# Nanobody swaps against a Thermincola antibiotic biosynthesis monooxygenase

Target sequence: MIISIGRLVFKPGMEAKGLETVFENSALGAEQKGCLEATVLQNLDNPAEVLLISKWQDQVSYSNAITNLKRDPKARRLFLKVLPQLEKQPTYASYKILPT

Starting nanobody, numbered sequentially rather than by an antibody scheme: EVQLVESGGGLVQAGGSLGLSCSASGLTISRRFQGWYRQAPGKQREFVARIIGEDRLDYADTVKGRFTISRDNAKNTVYLQMNSLKPEDTAVYYCSSFEMLSPSYWGQGTLVTVSS

Computed backbone of the complex, before any changes:
């Protein structure tokens, strides 16, 4: 299973508008085949910071979803809409879940 | 290997002008988003300017009207023209390149010092 984490930090005063865009973006990710879970987290100590967390069945489904989203004009429009709302450059990372 | 190399930093008097360049290799800037950030001593890195979408530019309020971001896709180079410089503009300036759902890249930075 794969966890994907996107980190966004909004400009002061843009948090509410930014979250609207982020919720729409998260919904597009959740529609992709092999997405098991999609969650938006807000940092309790810094409300301008949010994480877009998604859980994926396997590496193949995750890779296909990334390819599909990068080609999707709706996903691109949402990304372009959120960019001017950001204080920092967005970051993206993916993780393998290790057995415990 | 991806590299972003800033140049054009230096010492300049308040009210003066300075042009920064960021040369990219190992990636194509026309297919990504480009930005400039700066970090003053003892402060966090802050946004200065970015190119978003086709011909859409975004600036920090503190630099609007004084700074201009541009790019030359044929030279794979991003520019920051800085006019009416103030001592508060003293910082290390970093260029960056990013894209949706992709790793981000940073240059090593170029120092700009504005004396009063």
């Amino acid at each position: 299973m794969i966890i994907s984490i996107g980190r966004l930090v909004f400009k002061p005063g843009m948090e509410a508008k930014g979250l609207e865009t982020v919720f729409e973006n998260s919904a597009l990710g959740a529609e992709q085949k092999g997405c098991l879970e999609a969650t938006v987290l807000q940092n309790l100590d810094n409300p301008a910071e949010v994480l877009l967390i998604s859980k994926w069945q396997d590496q193949v489904s995750y890779s296909n979803a990334i390819t599909n989203l990068k080609r999707d004009p709706k996903a691109r429009r949402l990304f372009l809409k959120v960019l001017p709302q950001l204080e920092k450059q967005p970051t993206y990372a993916s993780y393998k879940i290790l057995p415990t | 290997e991806v590299q972003l190399v800033e140049s054009g930093g230096g010492l300049v008097q308040a009210g003066g002008s300075l042009g920064l360049s960021c040369s990219a290799s190992g990636l194509t800037i026309s297919r990504r988003f480009q930005g400039w950030y700066r970090q003053a001593p003892g402060k966090q890195r802050e946004f200065v300017a970015r190119i978003i979408g086709e011909d859409r530019l975004d600036y920090a309020d503190t630099v609007k009207g004084r700074f201009t971001i541009s790019r030359d896709n044929a030279k794979n180079t991003v520019y920051l023209q800085m006019n009416s410089l103030k001592p508060e503009d003293t910082a290390v300036y970093y260029c960056s390149s990013f894209e949706m759902l992709s790793p981000s890249y940073w240059g090593q930075g170029t120092l700009v010092t504005v004396s009063s």

All structures here, and all judgments of whether a change helped or hurt binding, were computed rather than measured.

## R50->E/I52->K/Y105->F

In simulations of the complex, R50->E/I52->K/Y105->F was predicted to bind far less favorably than the starting design, which remained the current lead. No reliable pose emerged. In the binder's CDR2, R50 had hydrogen-bonded to the backbone of target L83 and L86, and I52 had rested against target L83 and P84. Glutamate cannot donate those bonds, and lysine brings charge to a nonpolar patch. Either could have hurt, as could the swap at CDR3 Y105, which had only grazed target Q89.

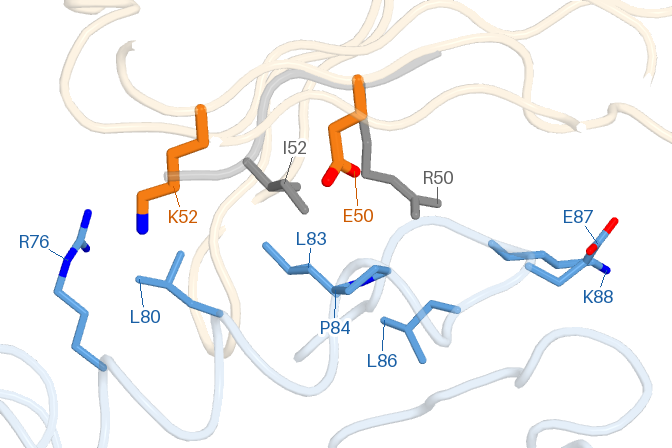
R50->E and I52->K laid onto the earlier pose near target L83, P84 and L86, with old side chains gray, new ones orange and target residues blue. Each close-up shows one of several predicted models, with close polar atoms joined by dashes; the discussion ignores those that don't recur across predictions.

## D58->F/E99->Q/L101->F

D58->F/E99->Q/L101->F left the predicted hold on the target much looser than the current lead's. The model could not place this mutant with confidence. Phenylalanine removed the charge behind the salt bridge from CDR2 D58 to target K11. In CDR3, it added bulk where L101 had fitted against target I66, L69 and Y92, while E99 had made only glancing contacts. The swaps' separate effects were unresolved.

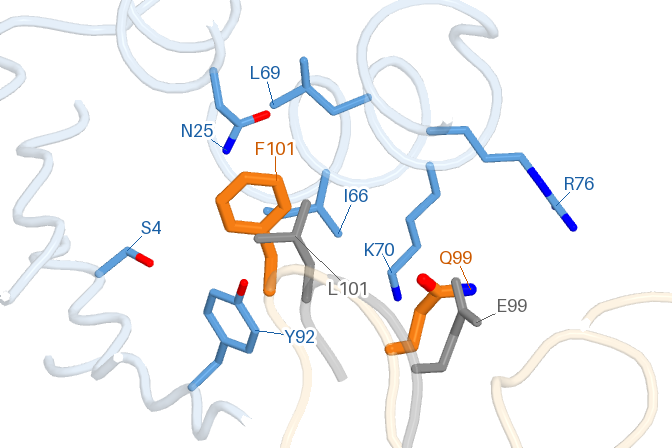
L101->F and E99->Q with target I66, L69, K70, R76 and Y92.

## F33->W/F98->S/S104->L

The F33->W/F98->S/S104->L mutant was predicted to bind less strongly than the current lead, and its pose was uncertain. CDR1 F33 and CDR3 F98 had shared the target's helical F79 and L83, with F33 also reaching L80 and F98 reaching Q89 and P90. Serine would cover little of that surface, and tryptophan might crowd it. Leucine also lacks the hydroxyl of binder S104, which had hydrogen-bonded to target Q89 and the P90 backbone.

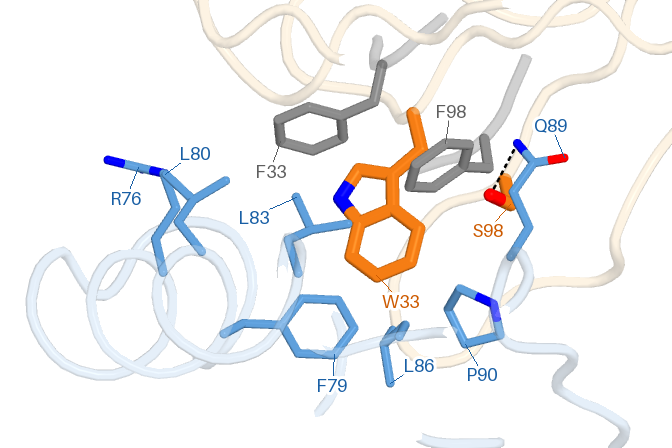
F33->W and F98->S beside target F79, L80, L83, Q89 and P90.

## G53->Y/M100->Y/L101->M

Modelled with the target, G53->Y/M100->Y/L101->M was seemingly a weaker binder than the current lead. CDR2 Y53 lay against target R76 and L80, where glycine had only brushed L80. CDR3 Y100 kept methionine's contacts with target A75 and F79, added L69 and hydrogen-bonded to N25, but gave up K70. Binder M101 kept target I66 and Y92 but lost L69. Nearby, binder I52 traded target L83 for L80, and binder R50 gained packing against L83.

The new contacts may have come at the cost of the original fit, though they did not clearly explain the decline.

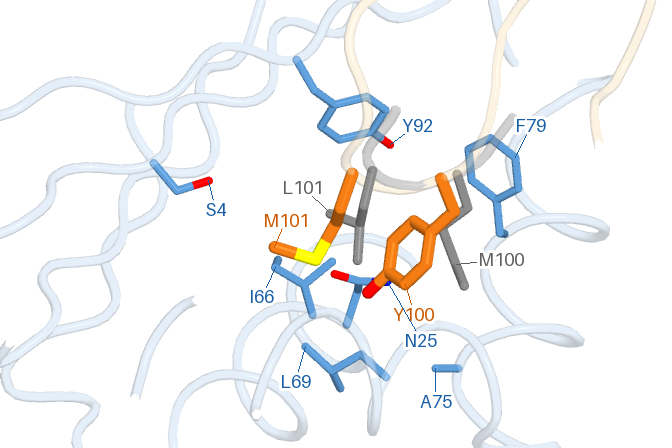
M100->Y and L101->M among target N25, I66, L69, A75, F79 and Y92.

## I52->R/S102->G/Y105->A

In simulations, I52->R/S102->G/Y105->A showed far less favorable predicted binding than the current lead and yielded no dependable pose. Arginine, like lysine earlier, put a charge where isoleucine had met target L83 and P84. Glycine removed the side chain of CDR3 S102, a hydrogen-bond partner of target K70, and alanine stripped the ring from binder position 105. Any of these might have contributed.

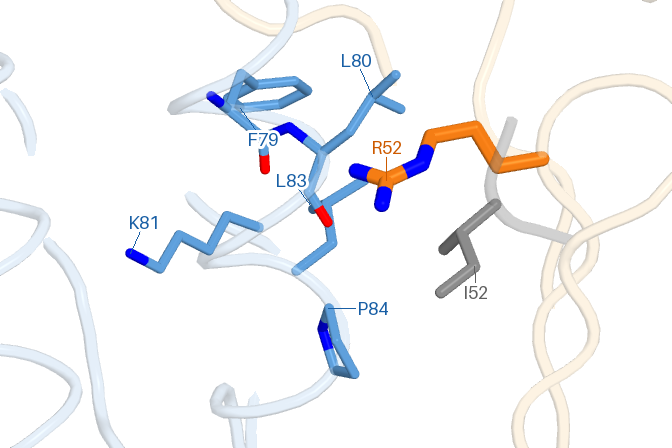
I52->R laid onto the earlier pose near target L80, L83 and P84.

## L101->I

L101->I left the computed grip much looser than the current lead's, with no trustworthy pose. Isoleucine matches leucine in size and is similarly hydrophobic, but it branches closer to the backbone. This suggested that the site formed by target I66, L69 and Y92, or the CDR3 loop itself, depended on leucine's shape.

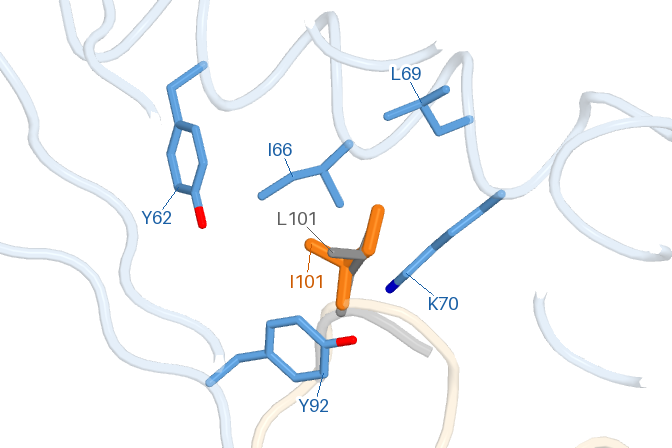
L101->I next to target I66, L69 and Y92.

## Y105->H

The Y105->H mutant was expected to bind much less strongly than the current lead. Its placement was unreliable, and the tyrosine's faint contact with target Q89 did not explain so large a loss. Y105 may have supported the shape of CDR3, which would also fit the poor results of the mutants carrying phenylalanine or alanine there.

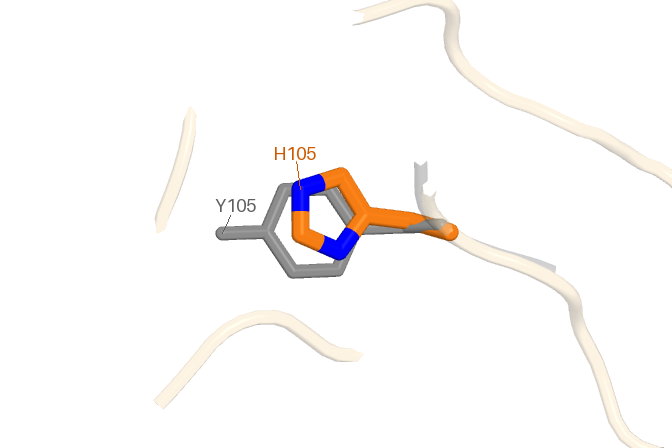
Y105->H laid onto the earlier pose, with no target residue close enough to be drawn.

## F33->W/R56->W/L101->I

In the modelled complex, F33->W/R56->W/L101->I appeared far weaker than the current lead and lacked a credible pose. L101->I had already been very costly alone and could have accounted for this. Little could therefore be learned about tryptophan at binder position 33, facing target F79, L80 and L83, or at CDR2 position 56, where arginine had made no lasting contact.

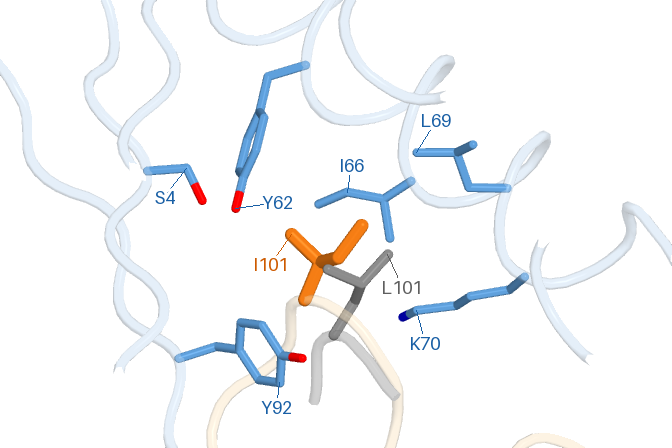
L101->I with target Y62, I66, L69, K70 and Y92.

## D58->F

Simulations predicted that D58->F would bind far less favorably than the current lead, and gave no convincing pose. This isolated a swap tried earlier in combination. An uncharged ring cannot replace aspartate's salt bridge to target K11. Binder R50 also sat near that lysine, so the aspartate may have offset repulsion between the positive charges.

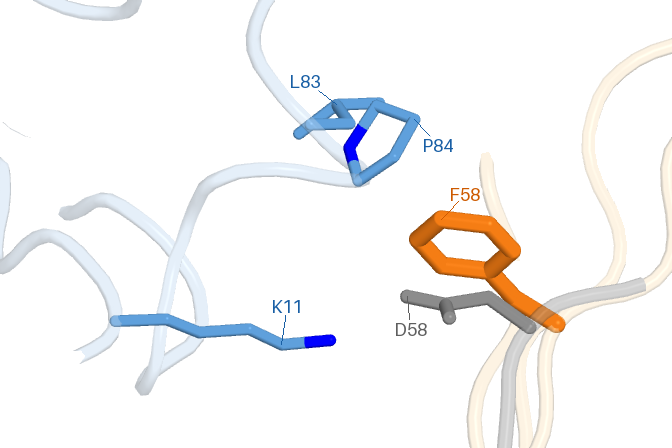
D58->F beside target K11, L83 and P84.

## R56->K

R56->K tightened the predicted hold on the target, and this mutant became the current lead. Neither arginine nor lysine kept a steady target contact from this CDR2 position, so direct contacts did not explain the gain. Lysine retained the positive charge in a smaller group, and its effect may have been indirect. K56 was carried forward.

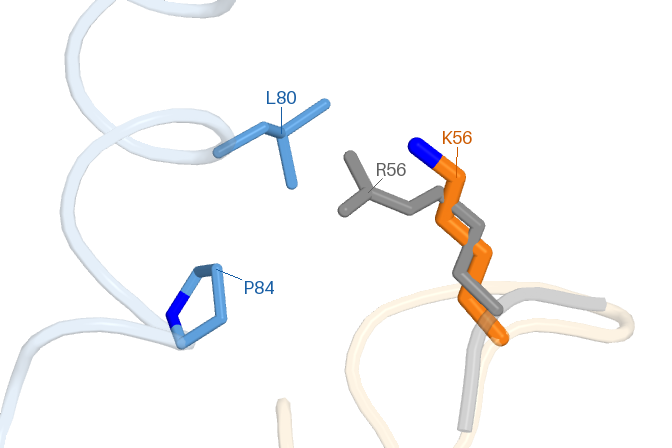
R56->K with target L80 and P84.

## D58->S

The D58->S mutant was computed to bind much less strongly than the current lead, in which D58 paired with target K11 and also lay against P84. No firm pose was found. Since small, polar serine fared badly just as bulky phenylalanine had, the missing negative charge was the likeliest common cause.

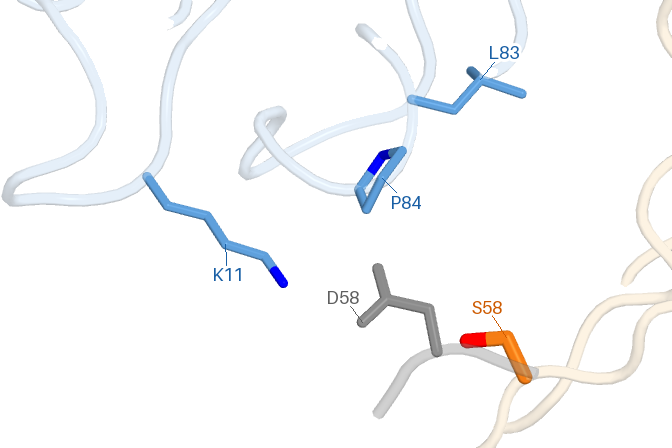
D58->S near target K11, L83 and P84.

## I52->L/D58->N/S96->R

Modelled against the target, I52->L/D58->N/S96->R seemed a far weaker binder than the current lead, with no settled pose. Asparagine kept roughly aspartate's shape but not its charge for target K11, in line with the other losses at binder position 58. Leucine also changed the branching that met target L83 and P84, and a long arginine replaced CDR3 S96, which had hydrogen-bonded to target Q89. No swap could be singled out.

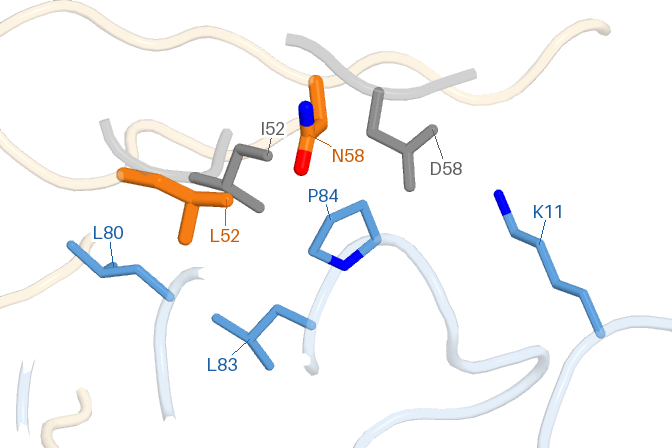
I52->L and D58->N with target K11, L80, L83 and P84.

## F33->W/R50->F/M100->W

In simulations, F33->W/R50->F/M100->W was predicted to bind far less favorably than the current lead and could not be positioned reliably. Phenylalanine could not reproduce binder R50's hydrogen bonds to the target backbone at L83 and L86. The tryptophans may also have been too large, since binder F33 already lay against target R76, F79, L80 and L83, and the flexible M100 against K70, A75 and F79.

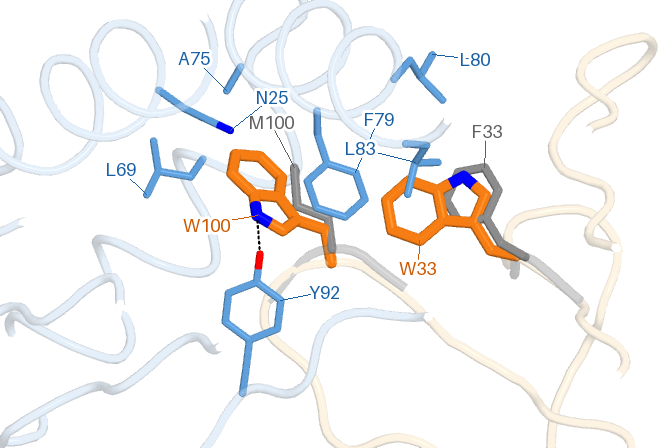
M100->W and F33->W around target L69, A75, F79, L80 and L83.

## R50->N/I52->T/M100->W

R50->N/I52->T/M100->W left the modelled hold much looser than the current lead's, and the pose was again doubtful. Asparagine can donate hydrogen bonds but may have been too short to reach the target backbone as arginine had. Threonine offered less nonpolar surface to target L83 and P84, and tryptophan again put a rigid ring where methionine had fitted. Their individual costs remained unknown.

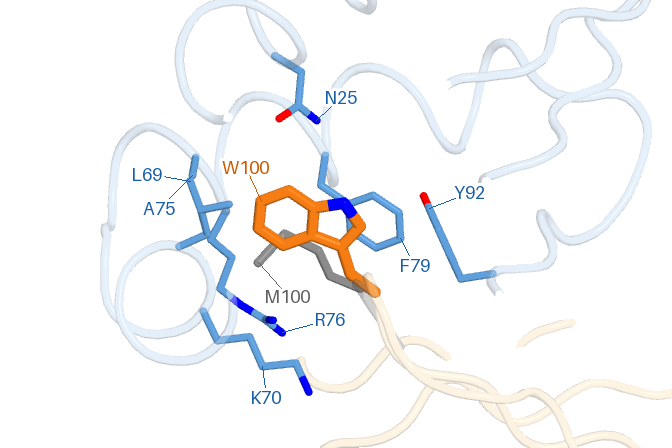
M100->W among target K70, A75, R76 and F79.

## R32->N/Q34->N/G53->T

The R32->N/Q34->N/G53->T mutant was predicted to bind more strongly than the current lead and replaced it, keeping K56. CDR1 positions 32 and 34 had no steady target contact before or after. CDR2 T53 packed against target L80, where glycine had made no lasting contact. Elsewhere, binder R50 gained packing against target L83 as binder F98 lost it, and binder E99 moved its salt bridge from target R76 to K70.

A compact side chain against L80 was a plausible benefit, but the tyrosine in an earlier, poorer mutant had reached L80 too. The CDR1 swaps might equally have helped indirectly, so the credit belonged to the set.

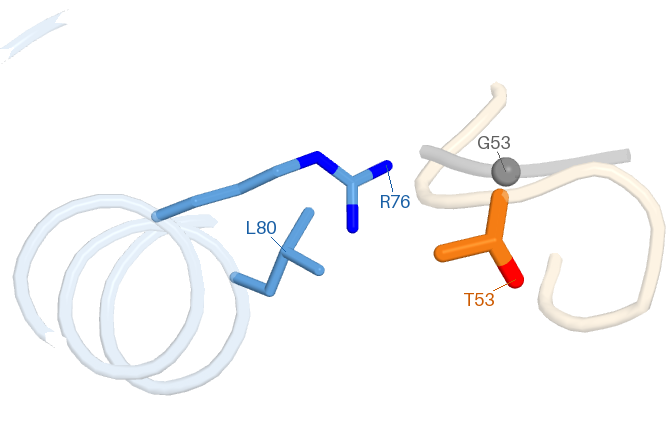
G53->T beside target R76 and L80.

## K56->V/D58->N/S102->I

Modelled in complex, K56->V/D58->N/S102->I was seemingly far weaker than the current lead and gave no reliable pose. Binder K56 had only skimmed target P84. The other swaps removed the charge that paired with target K11 and the hydroxyl that bonded to target K70, so the loss of these lysine partners was a likely, though unseparated, cause.

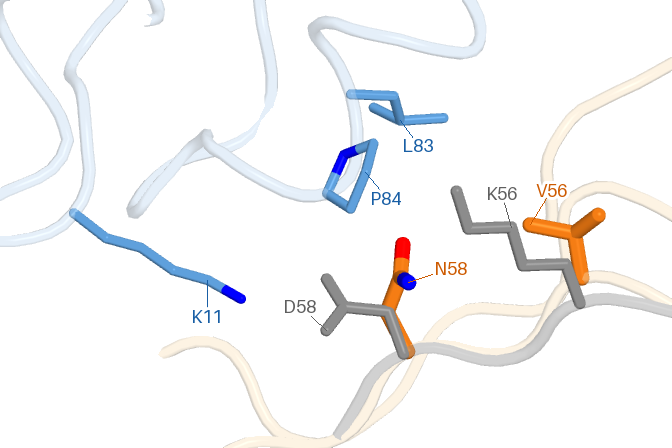
D58->N and K56->V laid onto the earlier pose near target K11, L83 and P84.

## What the target wants from a binder

The best design carried R32->N/Q34->N/G53->T/R56->K. It was predicted to bind far better than the start, although its modelled interface was only moderately certain.

Final sequence: EVQLVESGGGLVQAGGSLGLSCSASGLTISRNFNGWYRQAPGKQREFVARIITEDKLDYADTVKGRFTISRDNAKNTVYLQMNSLKPEDTAVYYCSSFEMLSPSYWGQGTLVTVSS

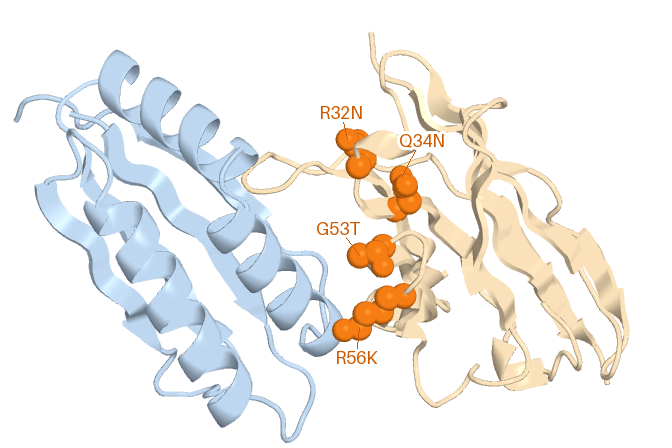
The whole final complex, with the target pale blue, the binder pale orange and the side chains that differ from the start as orange spheres.

The predictions favored well-fitted nonpolar side chains along the target's helices. Binder F33, I52, F98 and M100 covered the surface around target F79, L80, L83 and P84, with compact T53 at its edge. Binder L101 met target I66, L69 and Y92, where even isoleucine was poorly tolerated.

Around that core, they favored specific polar partners. The best-supported was the negative charge of binder D58 opposite target K11. Binder E99 and S102 engaged target K70, and the long donor R50 reached the backbone of target L83 and L86. Target Q89 formed hydrogen bonds with binder Y37, S96 and S104 and rested against F98 and W106.

The predictions argued against neutralizing binder D58 or replacing L101 or Y105, despite Y105's marginal contact. On weaker evidence from combined swaps, they also disfavored replacing R50, placing charge at 52, removing the hydroxyl at 102, and putting larger rings at 33 or 100. The computed gains came from modest swaps at the rim of the interface and beyond it, with the central side chains left intact.